A phenylalanine in the target's C-terminal tail stood out at this site, which also took in the face of a helix and a nearby loop. The target was a DUF4262 domain-containing protein from Gammaproteobacteria, and the binder was a 66-residue minibinder. All structures and mutation effects here came from computer prediction, and none was measured.

Target sequence: MELKIFENGIQSHNQVIHRALLKNGLYVMHEKGYSYTVGMKNIGSPDLILFGQSSEIADEMFQVIFQAVQMGLLVLDQVKSIDHIFEPQPQLKHFSDMEKRRHFFAARTYYGSWDFNVLNVSMDFH

Starting binder sequence: MSESEYFLLVVVISPDGRIRRSSLETFRDERAFEEAKARAREEMRRLLGDPRVKGAWIATLERRRR

This is the structural model for those sequences.
Amino acid sequence: MELKIFENGIQSHNQVIHRALLKNGLYVMHEKGYSYTVGMKNIGSPDLILFGQSSEIADEMFQVIFQAVQMGLLVLDQVKSIDHIFEPQPQLKHFSDMEKRRHFFAARTYYGSWDFNVLNVSMDFH
Amino acid sequence: MSESEYFLLVVVISPDGRIRRSSLETFRDERAFEEAKARAREEMRRLLGDPRVKGAWIATLERRRR
């Protein structure tokens, strides 16, 4: 019983992610206190995590960043700056493999491995 | 003639973290886009002093067309 419920929950969640990625190319996972992306690996980019912001803010920011990467206006692997896209400029911070494994569970499930890069996005809104 | 599309997104956030205002404008004319961006930056400075604003940001994108 417990195993079936857990597997069904995982399968249902993964199906939602799969459909969103087919339609939009991006899925945003909202957790308590943070949000992160799934699917940016599919366009050759790190996935992103944002702490301490509402799901609405995370959705808007991640969608803009995703579109910029998709259009070739931004290359996140070369985390020099995204100041030409955002004002104020968000900070792009290193996110360790240990922290990735503590947070990106839906991405790990979708990709089937931890073989994806991540970056922490921070905008100081207070 | 090669054309570009320009996007200007402005987001204003209330103290409770909700989006107070969000607008997306699109342009095909670079001059109109630059003028709109300048107005948005000027308004941003005013919003920094508003106690009902937790924060605000602008995003701009340019997409080349054929």

## Trial 1: I58L

Once I58L was in the sequence, predicted affinity was lower than for the starting design. The mutation moved the branch point of a hydrophobic side chain in the binder's third strand. Neither version could be placed reliably on the target, so contacts could not explain the drop.

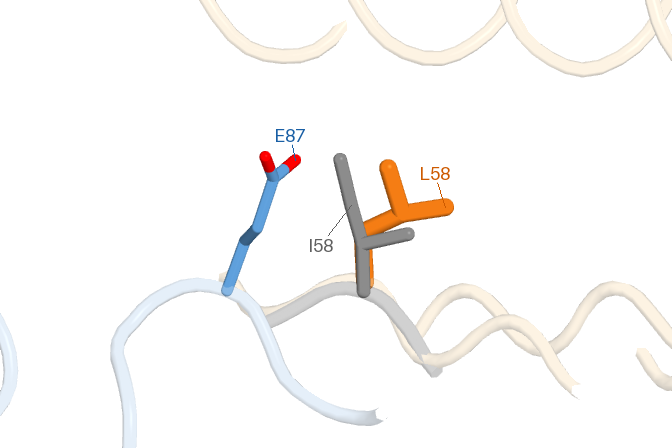
I58L near target E87, with the old side chain in gray, the new one in orange and the target in blue. Each close-up shows one of several predicted models, with close polar atoms joined by dashes; the text follows the consensus of the predictions, so the two can differ.

## Trial 2: I19L, M44L, W57V

The modeled change combined I19L, M44L and W57V, and it appeared to impair binding. These positions lay in a loop, the first helix and the third strand, respectively. The binding mode stayed uncertain, no single mutation could be blamed, and the starting design was retained.

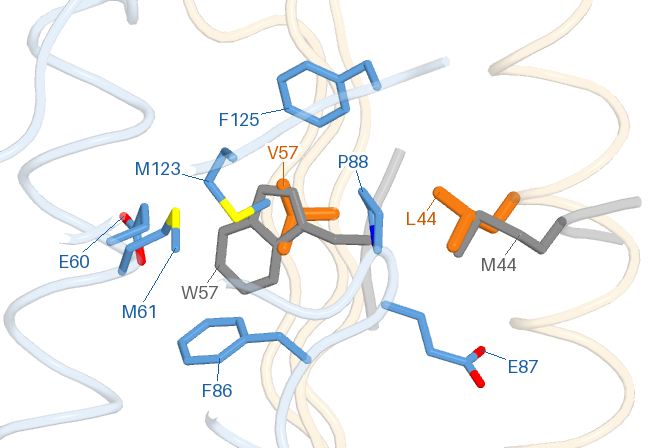
W57V and M44L, with target residues including M61, F86, E87 and F125.

## Trial 3: W57F

Predicted affinity following W57F turned out far higher. The binder now had a well-defined position, with its F57 nestled among target M61, F86, M123 and F125. Flexible methionines and aromatic rings make good surroundings for a phenyl group, whereas the larger indole of tryptophan probably did not fit. This became the best design so far.

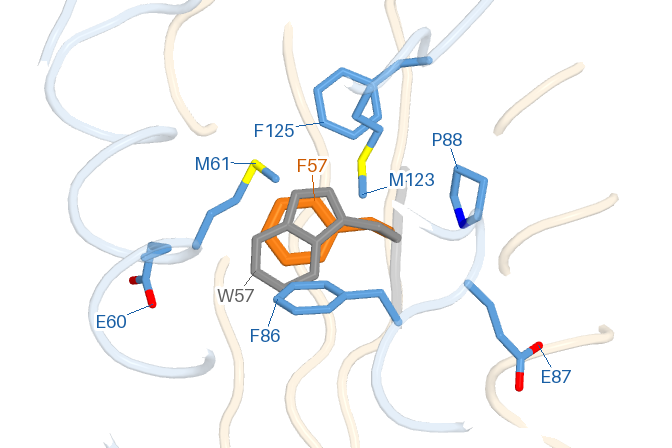
W57F among target M61, F86, M123 and F125.

## Trial 4: I19D, A56L, I58W

The model's output for I19D, A56L and I58W was severely impaired binding, with no reliable placement. Binder I19 had rested against target E56 and I57, so aspartate may have brought like charges together. In the third strand, A56 had grazed target E87, P88 and F125, and I58 had paired with the E87 backbone. Bulkier residues could have crowded that strand, but the effects were inseparable.

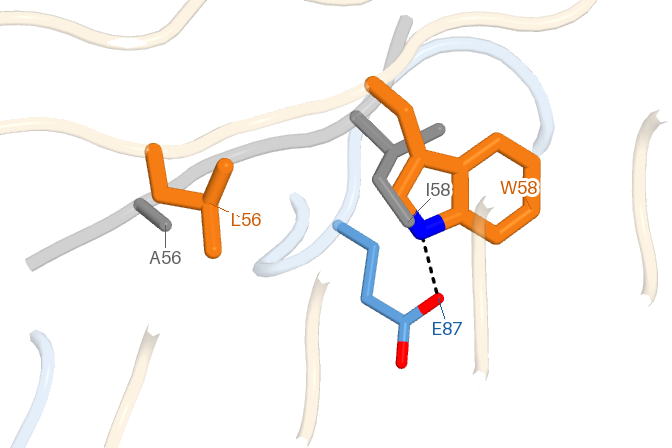
I58W and A56L beside target E87.

## Trial 5: I19T, F57M, R63F

With I19T, F57M and R63F in the sequence, expected affinity was much lower, and the binding mode became uncertain. Threonine offered less nonpolar surface to target I57, methionine removed the ring from the hydrophobic pocket, and phenylalanine replaced a third-strand arginine that had lain against target M71. Losing the ring was a plausible cause, though it was not tested alone.

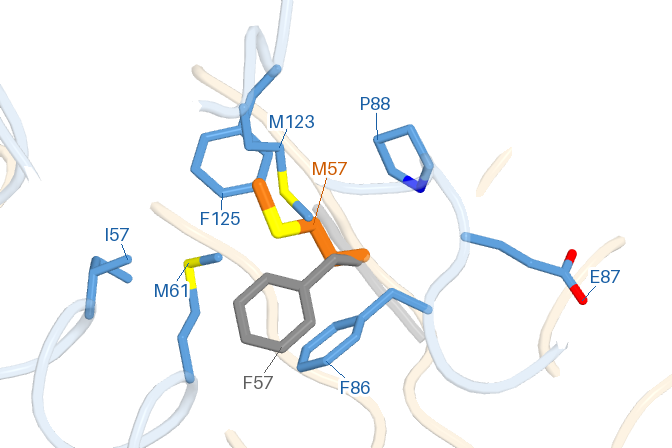
F57M laid onto the earlier design's pose, with target M61, F86, M123 and F125.

## Trial 6: M44R

Modeled next, M44R appeared to enhance binding. The methionine in the binder's first helix had only brushed target E87, whereas arginine, a long hydrogen-bond donor, reached the backbone of target F125. Binder A56 also gained a backbone hydrogen bond with F125, and binder R41 settled against E87. The arginine probably helped hold the target's tail alongside the third strand, and it was carried forward with F57.

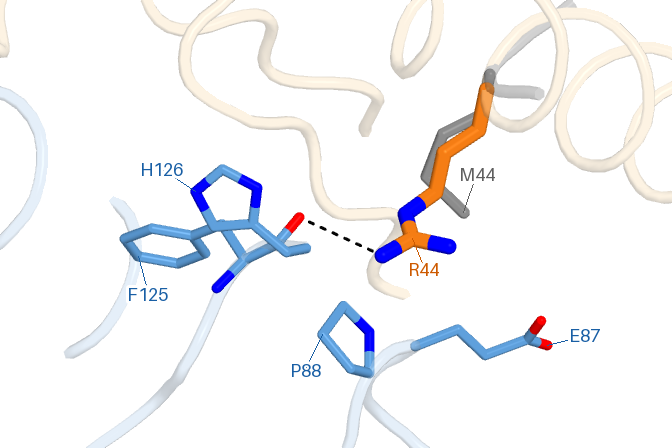
M44R with target E87, P88, F125 and H126.

## Trial 7: I19W, L48H, E62K

Computed affinity following I19W, L48H and E62K came out far lower. Tryptophan gave up the loop's contacts at position 19 with target E56 and I57, and histidine only skimmed target H126, where the helix leucine had sat snugly. Third-strand position 62 stayed at the fringe of target M71 and L73.

Binder R20 gained a salt bridge to target E60, but the binder lost its R18 salt bridge to E56 and its A56 backbone bond to F125. The losses apparently outweighed the gain, although each mutation's share was unknown.

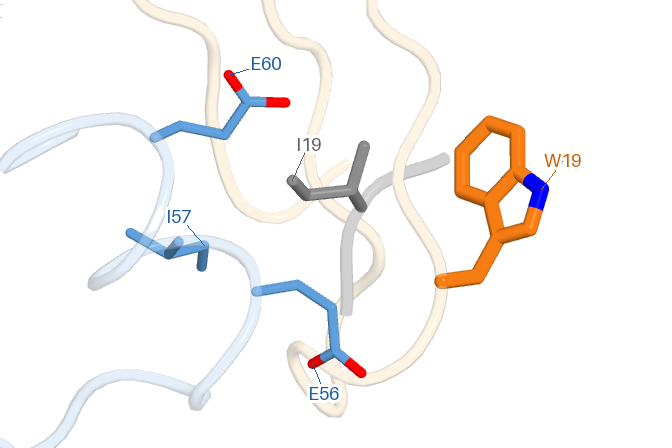
I19W near target E56, I57 and E60.

## Trial 8: L9V, F57D, I58S

For L9V, F57D and I58S, the model returned greatly impaired binding and no dependable complex. First-strand L9 had made only slight contact with target E60 and V64, and I58 had bonded to the backbone of target E87. Aspartate at 57 was the likeliest problem, since burying a charge among methionines and phenylalanines is costly, but the other mutations may have contributed.

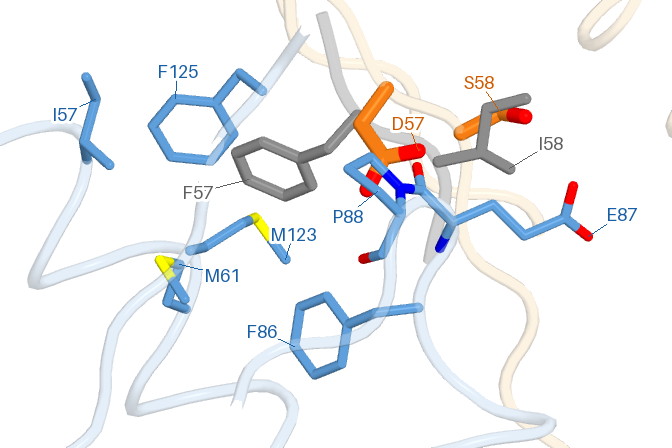
F57D and I58S laid onto the earlier design's pose, with target M61, F86, E87, M123 and F125.

## Trial 9: K54R, A56Y, L61S

Once K54R, A56Y and L61S were in the third strand, predicted affinity fell sharply and the binder lost its defined placement. K54 and A56 had made backbone hydrogen bonds to target H126 and F125, while L61 had covered target V64 and A68. Tyrosine may have obstructed the tail, and serine may have left that nonpolar helix surface bare.

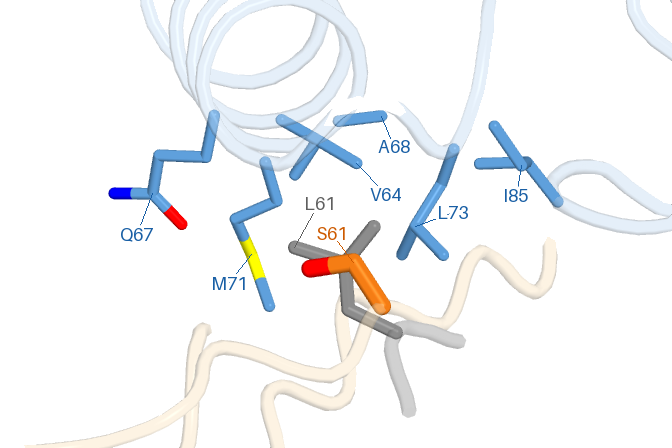
L61S with target residues including V64, A68 and I85.

## Trial 10: K54E

Here the modeled mutation was K54E, and it appeared to leave binding essentially unaffected. The backbone hydrogen bond to target H126 survived the charge reversal, and glutamate added another hydrogen bond and some packing with that histidine. These extras brought no clear benefit, perhaps because a terminal residue is mobile and exposed. K54 was kept.

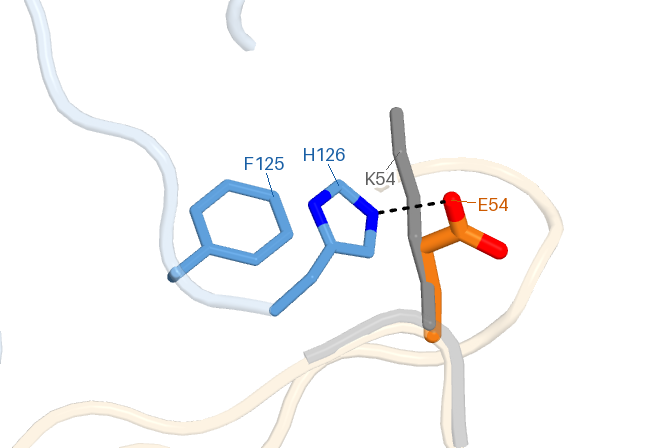
K54E beside target F125 and H126.

## Trial 11: I13Y

Predicted affinity following I13Y turned out much lower. Like the first-strand isoleucine, tyrosine lay against target I57 and F125. However, binder F57 lost contact with target M123, and binder S22 lost its hydrogen bond to target E60, which binder I19 now touched. The larger ring seemed to disturb the fit around the pocket.

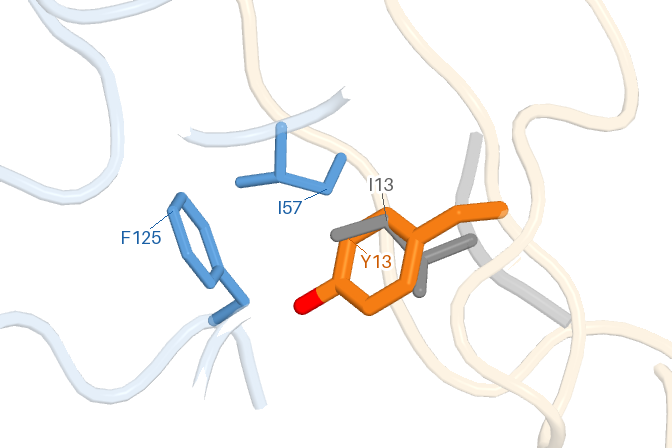
I13Y against target I57 and F125.

## Trial 12: G17N

The output for G17N showed roughly unaltered predicted binding. This loop position hydrogen-bonded to target S54 through its backbone both before and after. Asparagine can adopt many of the turn conformations that favor glycine, which may explain the tolerance. Glycine stayed.

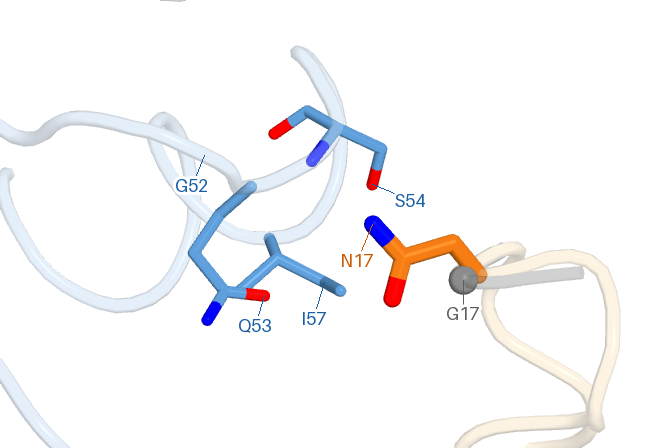
G17N near target G52, Q53, S54 and I57.

## Trial 13: T60S

With T60S in place, expected affinity was about the same. Both residues paired the third strand with target I85, backbone to backbone. Threonine's extra methyl group apparently mattered little to that bond, and the mutation was not adopted.

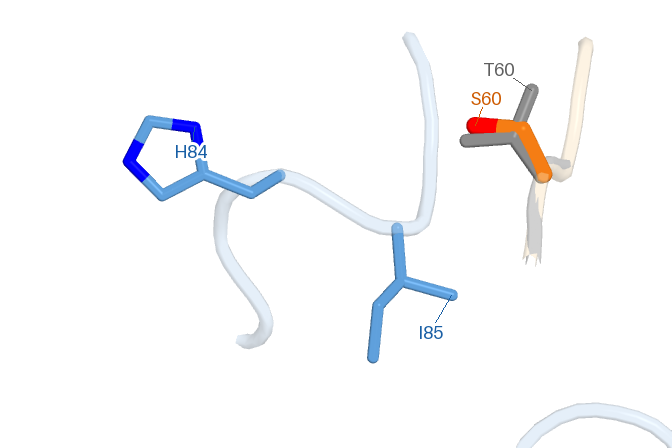
T60S alongside target H84 and I85.

## Trial 14: V11I

When V11I was modeled, it appeared to impair binding badly. One added carbon in the first strand turned a glancing contact with target E60 into a close one, and binder S22 lost its hydrogen bond to that glutamate. Pressing a nonpolar group against a carboxylate while displacing its polar partner was a plausible source of the penalty.

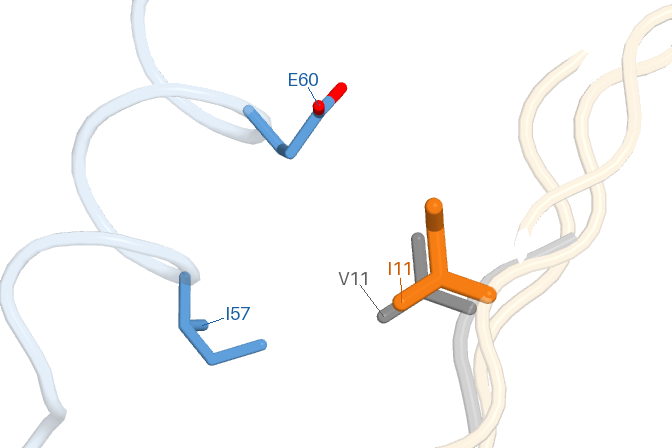
V11I near target I57 and E60.

## Trial 15: R41Q

Computed affinity after R41Q proved about unchanged. Glutamine in the first helix still leaned on target E87, with a hydrogen bond replacing the salt bridge. The binder also lost its R18 salt bridge to target E56 and its A56 backbone bond to target F125, suggesting that neither was indispensable. R41 remained.

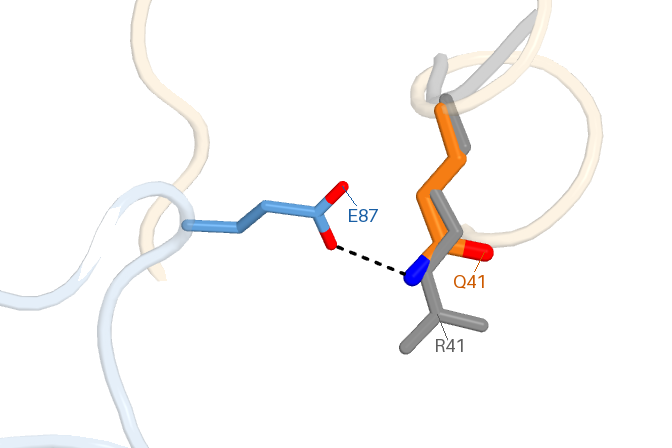
R41Q beside target E87.

## Trial 16: S22R, S23T, K37L

The model's result for S22R, S23T and K37L was improved binding. In the second strand, arginine replaced serine's hydrogen bond to target E60 with a salt bridge and side-chain packing, while position 23 still made no consistent contact. In the helix, L37 came just within reach of target E87, and binder F57 added a contact with target I57.

Charge pairing with E60 was the most obvious explanation, although no variant isolated it. All three mutations joined F57 and R44 in the best design so far.

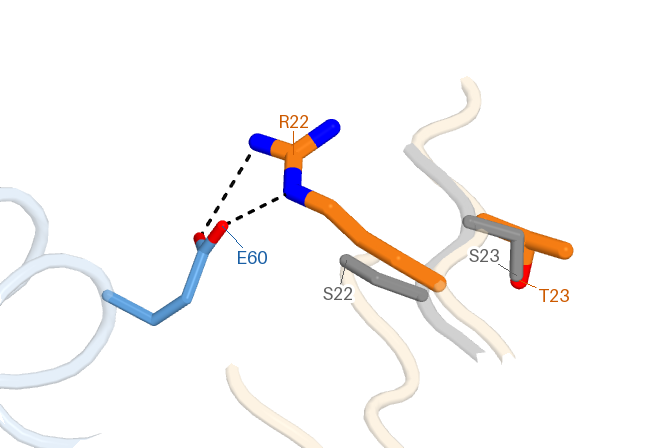
S22R and S23T with target E60.

## Trial 17: A56K

Once A56K was in the sequence, predicted affinity was far lower. Alanine's backbone bond with target F125 gave way to faint contacts with E87, P88 and F125, and binder R44 also lost its hold on the F125 backbone. The long side chain probably displaced the tail. A new contact between binder L61 and target I85 did not compensate.

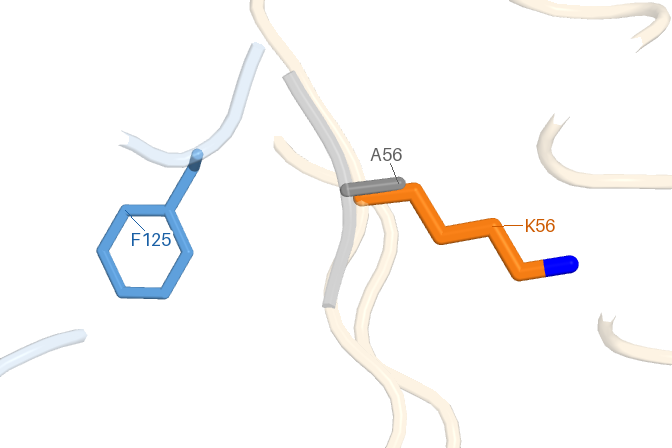
A56K beside target F125.

## Trial 18: I58R

The modeled mutation was I58R, and it appeared to weaken binding greatly. Arginine kept the backbone bond with target E87 and added packing and a salt bridge there, while binder L61 reached target I85. Binder R41, however, no longer lay against E87. The contacts did not readily explain so large a drop, though the arginines may have competed, or isoleucine may have supported the binder's own core.

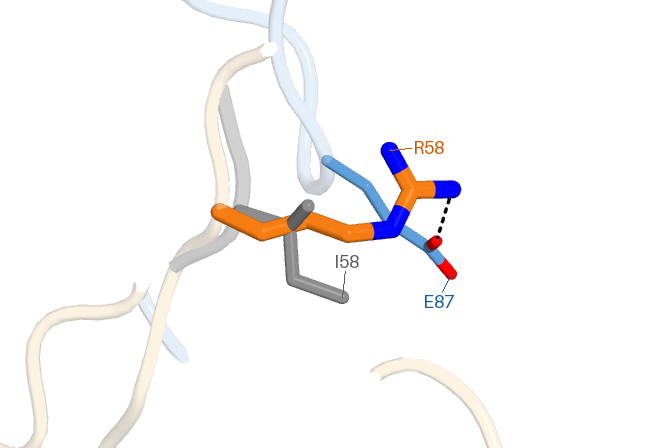
I58R with target E87.

## Trial 19: R41L

Predicted affinity following R41L turned out about the same, so R41 was kept. Leucine still rested on target E87 but could not form a salt bridge, and binder R44 formed one instead. As with R41Q, a positive charge at this helix position seemed optional.

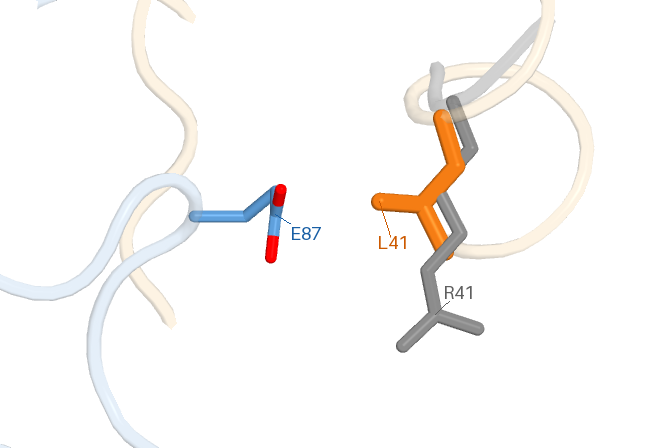
R41L next to target E87.

## The final design and what the predictions favored

The best design overall came from trial 16 and carried S22R, S23T, K37L, M44R and W57F. Its predicted binding was far better than that of the start, and its interface was modeled with confidence.

Final binder sequence: MSESEYFLLVVVISPDGRIRRRTLETFRDERAFEEALARAREERRRLLGDPRVKGAFIATLERRRR

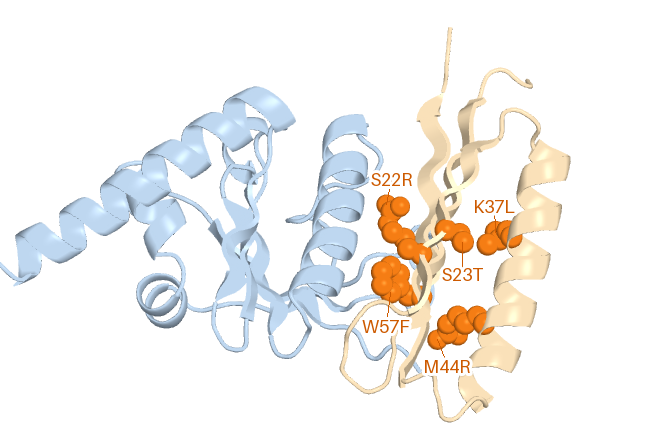
The final complex, with the target in pale blue, the binder in pale orange and side chains that differ from the start as orange spheres.

Above all, the predictions favored phenylalanine at binder position 57, in the pocket formed by target I57, M61, F86, M123 and F125. Around it, binder A56, I58 and T60 paired with the backbones of target F125, E87 and I85. Small alanine was preferred at 56 and isoleucine at 58, while serine was tolerated at 60.

The favored design extended its nonpolar contact through binder I13 and I19 on target I57, A59 on V64 and F86, L61 on A68, and L48 on H126. Arginine suited binder position 44, where it reached the target's tail, and probably position 22, opposite target E60. Binder positions 17, 41 and 54 accepted the single substitutions tried.

The predictions argued against tryptophan at binder position 57, larger side chains at 11, 13 and 56, and arginine at 58. An added contact or salt bridge did not by itself improve predicted binding, and extra bulk close to the pocket or the paired strand was consistently costly.